# Fitting an antibody to a nucleotidyl transferase domain

The surface this antibody covers combines several strands with neighboring helices and loops. It belongs to a polymerase nucleotidyl transferase domain-containing protein from the bacterial candidate phyla.

Target sequence: MRQKEALNLARQYKRLLQEAHIPVMTIIVFGSAARDKMHEQSDIDVAVVGTSFKGDRMQEMHDIRKLRRSLGYKLQPIWFYPDTILHLKHN

Starting antibody Fv: VH: EVQLVESGGGLVQPGGSLRLSCAASGFTSSFIFDNWVRQAPGKGLEWVGFITSEKLGYTTEYSTSVKGRFTISRDNSKNTLYLQMNSLRAEDTAVYYCARLDLLGLGFFWGQGTLVTVSS VL: DIQMTQSPSSLSASVGDRVTITCRASSSFNSLHWYQQKPGKAPKLLIYDVSKLKSGVPSRFSGSGSGTDYTLTISSLQPEDFATYYCQQTFDLGWTFGQGTKLEIK

Nothing here is measured in a laboratory; all structures and binding effects are computed predictions. Numbering is sequential along each chain, and antibody residues are marked VH or VL. Each step mutates the parent sequence, meaning the best design so far, and is compared with it.

## Loops facing the strands and the N-terminal helix

Step 1. Do VH p.Leu56Phe, VH p.Gly107Glu and VL p.Asn30Ser impair binding?

Result: Yes, predicted binding is impaired, and the parent sequence stays. In the parent, VH Leu56 rests against a hydrophobic patch of target Phe30, Ala47, Ile78 and Phe80. VH Gly107 grazes target Met25, and the VL Asn30 backbone hydrogen-bonds to target Lys14. The variant cannot be placed reliably, so its contacts offer no explanation.

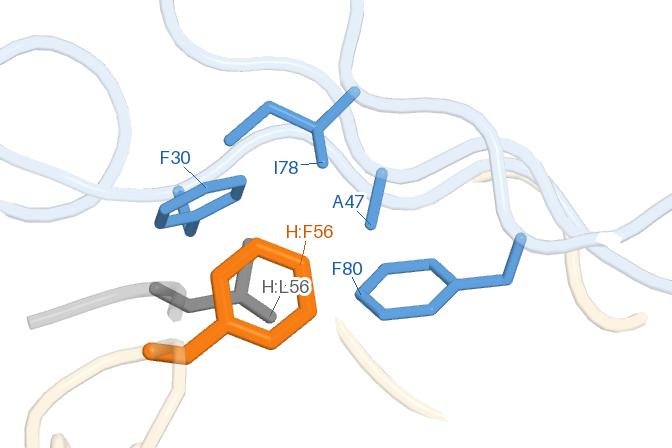
VH p.Leu56Phe beside target Phe30, Ala47, Ile78 and Phe80, with the old side chain gray, the new one orange and target residues blue. Here and below, any dashes link polar atoms that lie close in one sampled model; the text goes by what most predictions agree on, which may be fewer bonds.

Step 2. Up, down or flat: how do VH p.Lys55Glu and VH p.Gly107Leu affect binding?

Result: Down, by prediction, so neither is kept. VH Lys55 lies against target Ile78 and Phe80. Glutamate offers less hydrocarbon for such packing, and leucine might crowd target Met25, but the variant's position is too uncertain to confirm either idea.

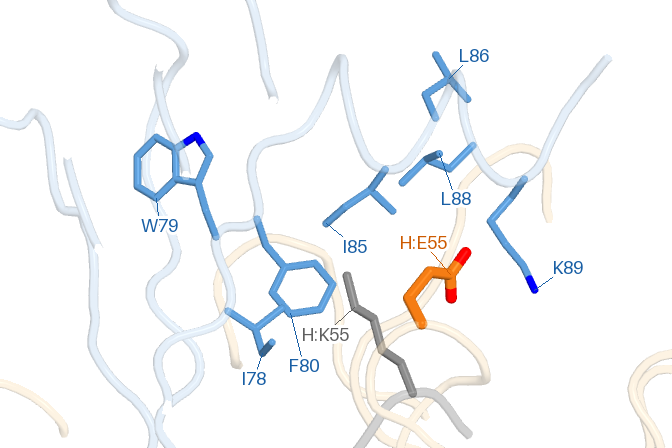
VH p.Lys55Glu near target Ile78, Trp79 and Phe80.

Step 3. What is the net effect of VH p.Phe33Val with VL p.Phe91Gln?

Result: A net loss in modelled binding, and both are dropped. VH Phe33 touches target Ile28. VL Phe91 nestles against target Leu7, Ala10 and Arg11 on the helix and bonds backbone to backbone with target Val29. No dependable structure emerges, though removing these rings plausibly costs hydrophobic packing.

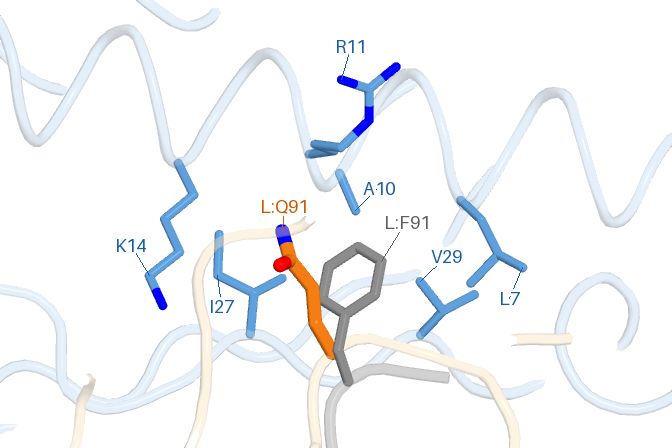
VL p.Phe91Gln among target Leu7, Ala10, Arg11 and Val29.

Step 4. Does a variant with VH p.Ser53Ile and VL p.Ser31Arg lose or gain affinity?

Result: It loses a great deal of predicted affinity and is discarded. VH Ser53 only brushes target Phe80, but VL Ser31 hydrogen-bonds to target Lys14, Thr26 and the Ile27 backbone. Arginine may be too long and too positive beside that lysine, although the new arrangement is unresolved.

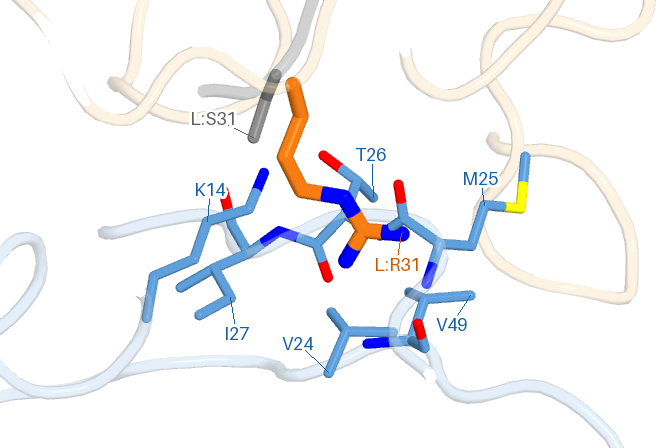
VL p.Ser31Arg, overlaid on the parent's pose, near target Lys14, Thr26 and Ile27.

Step 5. Do VH p.Gly107Asp and VL p.Phe91Tyr impair binding?

Result: Yes, computed binding weakens, and the parent sequence stands. Tyrosine adds a hydroxyl to the ring facing the target helix, while aspartate adds charge near target Met25. Either could be unwelcome, and there is no trustworthy pose to decide between them.

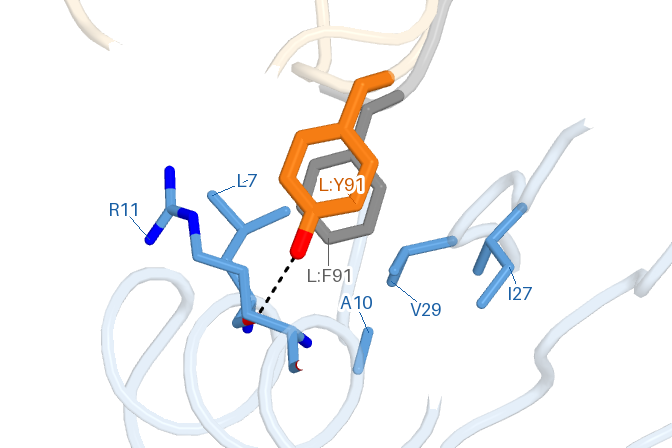
VL p.Phe91Tyr beside target Leu7, Ala10, Arg11 and Val29.

Step 6. Is binding up, down or flat with VH p.Leu103Val and VH p.Leu104Arg?

Result: Flat in the prediction, so the parent sequence stays. Valine at VH 103 keeps leucine's contacts with target Phe80, Tyr81 and Pro82 but loses target Val49. Arginine at VH 104 lets go of target Pro82. Neither leucine appears essential.

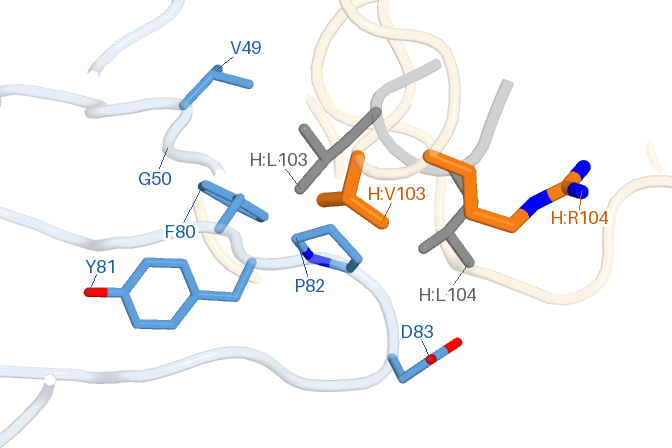
VH p.Leu103Val and p.Leu104Arg near target Val49, Phe80, Tyr81 and Pro82.

Step 7. What is the net effect of VH p.Ile32Tyr with VL p.Ser28Lys?

Result: A net loss in predicted binding, and neither carries forward. VH Ile32 leans on target Phe80, and the VL Ser28 backbone hydrogen-bonds to target Arg11. The variant has no clear placement; crowding by tyrosine and repulsion between lysine and arginine are both possible.

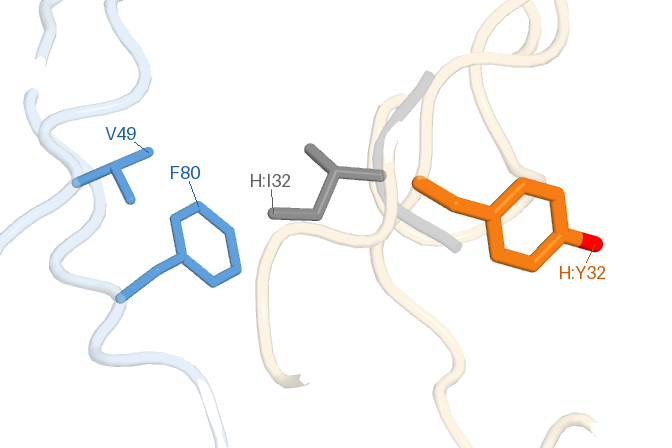
VH p.Ile32Tyr beside target Val49 and Phe80.

## Around the target's Val29 and Lys14

Step 8. Do VL p.Ser28Thr and VL p.Leu93Ala bring a loss or a gain of affinity?

Result: A predicted gain, and this becomes the parent sequence. VL Leu93 touches target Gln3 and Ala34, whereas alanine contacts target Phe30 and uses its backbone to hydrogen-bond to target Arg35 and the Val29 backbone. The smaller side chain may let CDR-L3 settle against the strand. VL Asp1 and VL Asp92 also gain hydrogen bonds to target Gln3, and VL Asp1 a salt bridge to target Arg35. VL Thr28 holds no stable contact in this model.

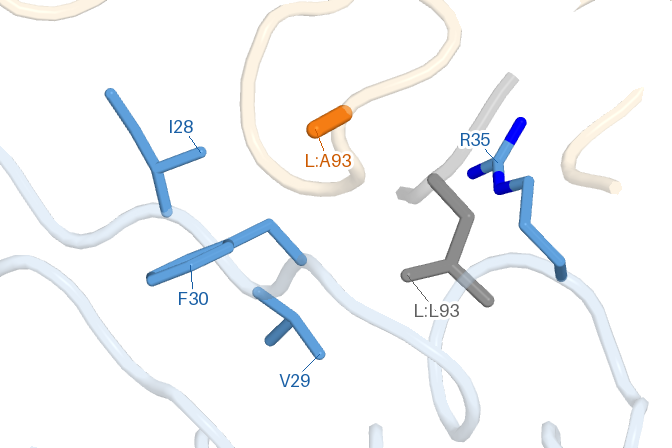
VL p.Leu93Ala near target Val29, Phe30 and Arg35, with the old binder overlaid on the new pose.

Step 9. Do VH p.Phe33Ser and VL p.Phe91Leu impair binding?

Result: Yes, predicted binding falls sharply, and both are rejected. In the parent, VH Phe33 covers target Ile28 and Phe30, while VL Phe91 spans the helix and target Ile27 and Val29. The variant cannot be positioned with confidence. Leucine may fill the space less well than a flat ring, but the serine prevents assigning blame.

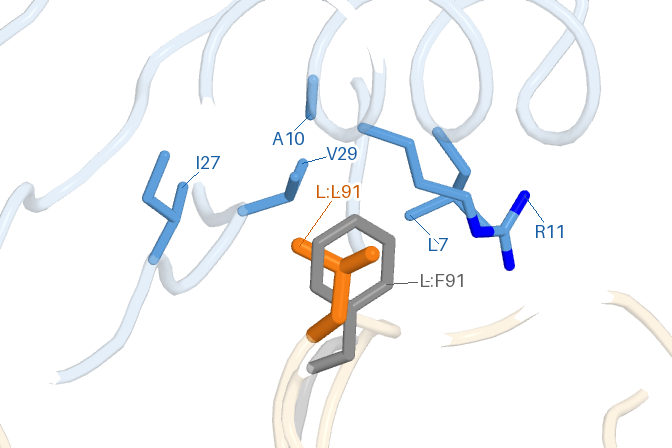
VL p.Phe91Leu among target Leu7, Ala10, Arg11, Ile27 and Val29.

Step 10. Up, down or flat: how do VH p.Glu54Lys, VL p.Asn30Asp and VL p.Gly94Arg affect binding?

Result: Up, as modelled, and all three join the parent sequence. VL Asn30 by now scarcely reaches target Lys14, whereas aspartate forms a salt bridge with it. VH 54 has no lasting contact before or after. VL Arg94 presses against target Arg35, which glycine only skims, bringing like charges together. That target arginine loses its bonds to VL Asp1 and VL Ala93, and VL Asp92 leaves target Leu7. The new salt bridge may outweigh these costs, but it is not tested alone.

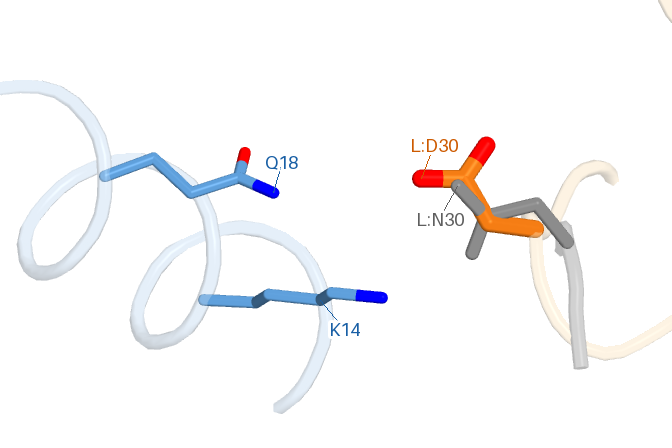
VL p.Asn30Asp near target Lys14 and Gln18.

## The target's Phe30 and Phe80 patch and the interface rim

Step 11. What is the net effect of VH p.Phe33Ala with VH p.Leu56Phe?

Result: No net effect is predicted, so the parent sequence remains. Alanine at VH 33 retains target Phe30 but loses target Ile28. Phenylalanine at VH 56 extends leucine's contacts to target Asp45 and Val46, while VH Ile32 and VH Phe50 now reach target Phe30. Added bulk may compensate for the missing ring. This tolerance also suggests that VL 91 contributes to the losses in steps 3 and 9.

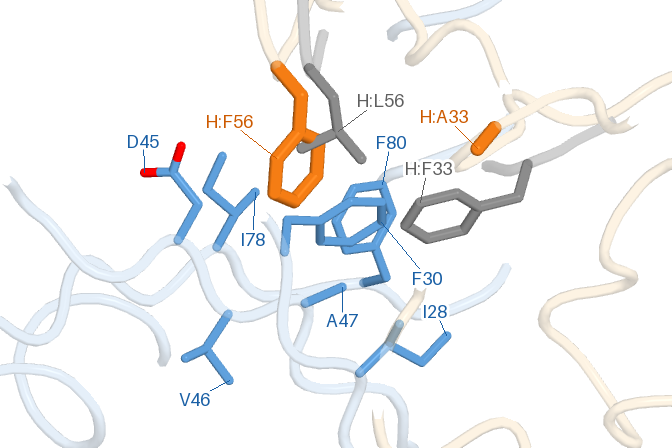
VH p.Leu56Phe and p.Phe33Ala around target Ile28, Phe30, Ala47, Ile78 and Phe80.

Step 12. Does a variant with VH p.Leu56Tyr, VH p.Leu101Pro and VH p.Leu103Lys lose or gain affinity?

Result: It loses computed affinity and is set aside. Tyrosine keeps target Ile78 and Phe80 but gives up target Phe30 and Ala47. Proline loses a faint contact with target Ile28, and lysine trades packing against target Phe80 for glancing contacts. The antibody shifts, and VH Lys55 leaves target Ile78, Trp79 and Phe80 and approaches the like-charged target Arg57. New contacts from VH Phe31 to target Val49 and Phe80 apparently cannot compensate.

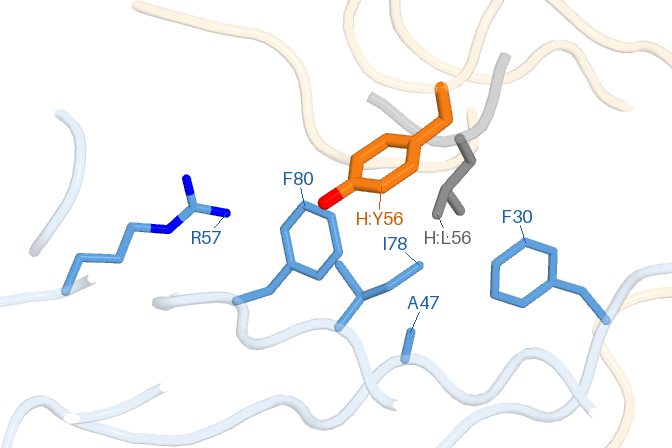
VH p.Leu56Tyr near target Phe30, Ala47, Arg57, Ile78 and Phe80.

Step 13. Do VH p.Leu103Ala, VL p.Ser27Tyr and VL p.Thr28Ala impair binding?

Result: No, predicted binding is about the same, and the parent sequence is retained. VH Ala103 largely withdraws from target Phe80. VL Tyr27 exchanges serine's hydrogen bond to target Arg11 for packing along the helix and hydrogen bonds to target Leu7 and Asn8. VL Thr28 bonds to target Arg11 through its backbone in this parent, and alanine does likewise. Extra contacts need not bring a gain.

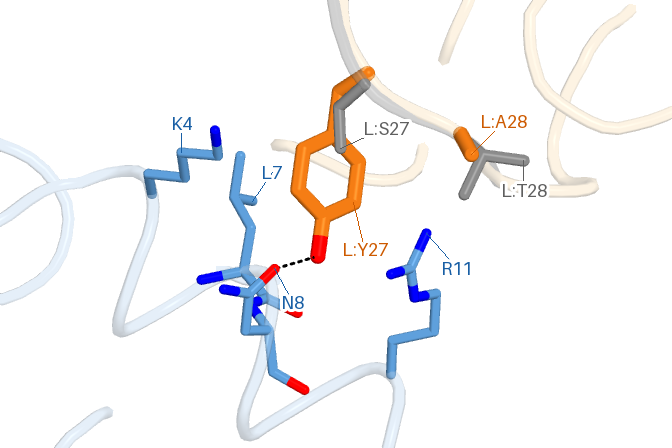
VL p.Ser27Tyr and p.Thr28Ala beside target Lys4, Leu7, Asn8 and Arg11.

Step 14. Is binding up, down or flat with VH p.Lys55Arg and VH p.Leu56Phe?

Result: Down in the model, so both are dropped. Arginine preserves the charge and the contact with target Phe80, but loses lysine's hold on target Ile78 and its hydrogen bond to the target Trp79 backbone. Phenylalanine loses target Ala47. Shape may matter at VH 55 as well as charge.

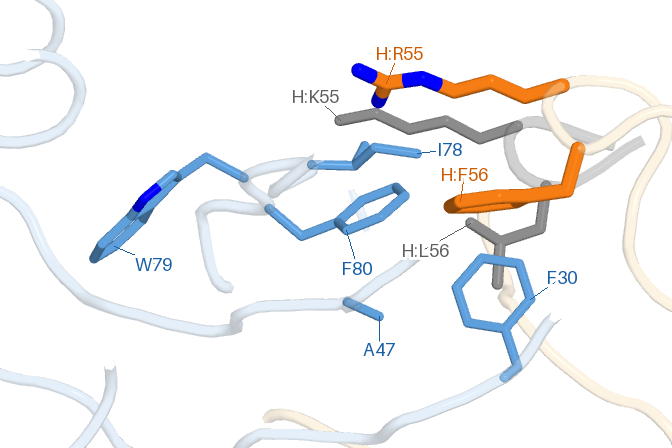
VH p.Leu56Phe and p.Lys55Arg near target Phe30, Ala47, Ile78, Trp79 and Phe80.

Step 15. What is the net effect of VH p.Thr28Ser with VH p.Leu101Ala?

Result: No net change in expected binding, and neither is adopted. Threonine and serine alike only graze target Leu88. Alanine gives up a marginal contact with target Ile28, and VH Leu103 slips off target Phe80. These contacts seem to contribute little.

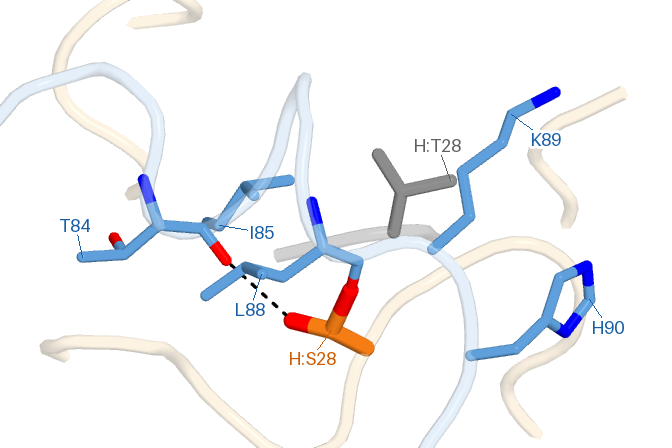
VH p.Thr28Ser near target Ile85 and Leu88, with the old binder overlaid on the new pose.

Step 16. Do VH p.Ser30Ile and VH p.Leu56Phe bring a loss or a gain of affinity?

Result: A predicted loss, leaving the parent sequence unchanged. Isoleucine reaches target Phe80 and Leu88, where serine has no regular partner, but phenylalanine at VH 56 loses target Phe80. The two larger side chains may compete for room around that ring.

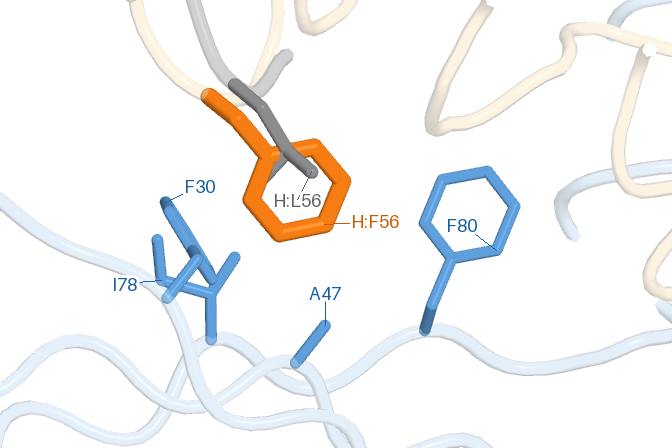
VH p.Leu56Phe beside target Phe30, Ala47, Ile78 and Phe80.

## Along the target strand from Thr26 to Val29

Step 17. Do VH p.Phe33Tyr and VH p.Leu104Pro impair binding?

Result: No, they improve predicted binding and enter the parent sequence. Tyrosine keeps the ring's contacts with target Ile28 and Phe30. Proline sits against target Thr26, replacing a leucine that by now lacks a stable contact. VH Ile32 gains target Ile28 and Phe30, and VH Phe50 also meets target Phe30, although VH Leu103 leaves target Phe80 and VH Glu61 loses a hydrogen bond to target Gly31. Closer packing along the strand may explain the gain, which belongs to the pair.

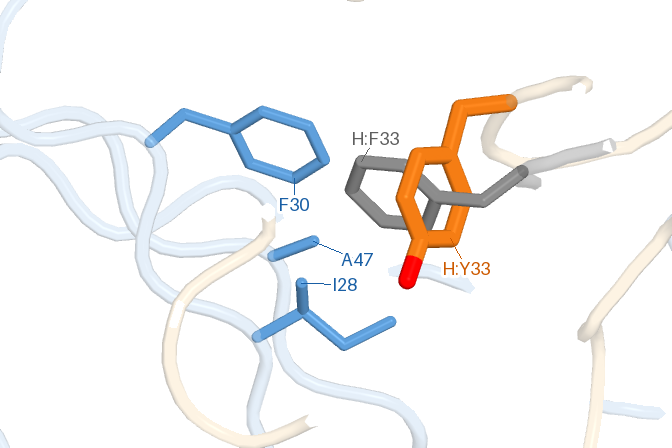
VH p.Phe33Tyr beside target Ile28, Phe30 and Ala47.

Step 18. Up, down or flat: how do VL p.Ser31Glu and VL p.Ala93Asp affect binding?

Result: Far down, by prediction, and neither is kept. VL Ser31 lightly touches target Thr26 and Ile27, while VL Ala93 pairs with the target Val29 backbone and meets target Phe30. No reliable complex emerges, but burying larger, charged groups against this strand is probably costly.

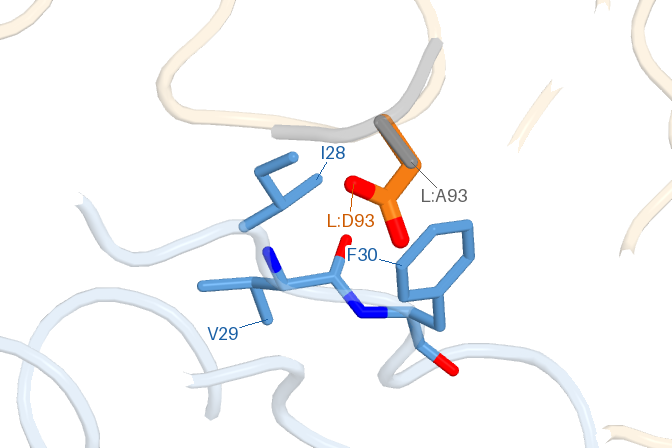
VL p.Ala93Asp, overlaid on the parent's pose, near target Ile28, Val29 and Phe30.

## The whole interface

The best design comes from step 17 and is predicted to bind far better than the start, with a confidently modelled interface. It carries p.Phe33Tyr, p.Glu54Lys and p.Leu104Pro in VH, and p.Ser28Thr, p.Asn30Asp, p.Leu93Ala and p.Gly94Arg in VL.

Final sequence: VH: EVQLVESGGGLVQPGGSLRLSCAASGFTSSFIYDNWVRQAPGKGLEWVGFITSKKLGYTTEYSTSVKGRFTISRDNSKNTLYLQMNSLRAEDTAVYYCARLDLPGLGFFWGQGTLVTVSS VL: DIQMTQSPSSLSASVGDRVTITCRASSTFDSLHWYQQKPGKAPKLLIYDVSKLKSGVPSRFSGSGSGTDYTLTISSLQPEDFATYYCQQTFDARWTFGQGTKLEIK

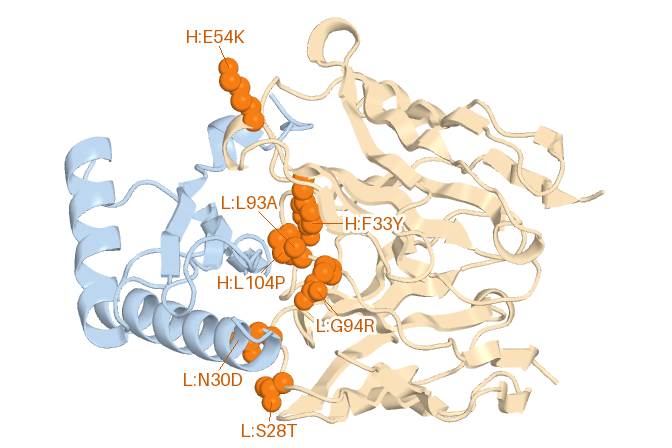
The final complex, with the target pale blue, the binder pale orange and side chains that differ from the start as orange spheres.

The predictions favor hydrophobic cover over target Ile28, Phe30, Ile78 and Phe80, supplied by VH Ile32, VH Tyr33 and VH Leu56, with VH Lys55 reaching the target Trp79 backbone and VH Pro104 against target Thr26. They also favor phenylalanine at VL 91 between helix and strand, a small residue at VL 93 for backbone pairing with target Val29, and an acidic one at VL 30 opposite target Lys14. VH 28, VH 103 and VL 27 appear more forgiving.

They disfavor replacing VL Phe91 or VH Lys55, enlarging VH Gly107, and putting charge at VL 31 or VL 93, and no variant with an aromatic residue at VH 56 improves on its parent. Because every step combines mutations, each of these preferences remains an inference.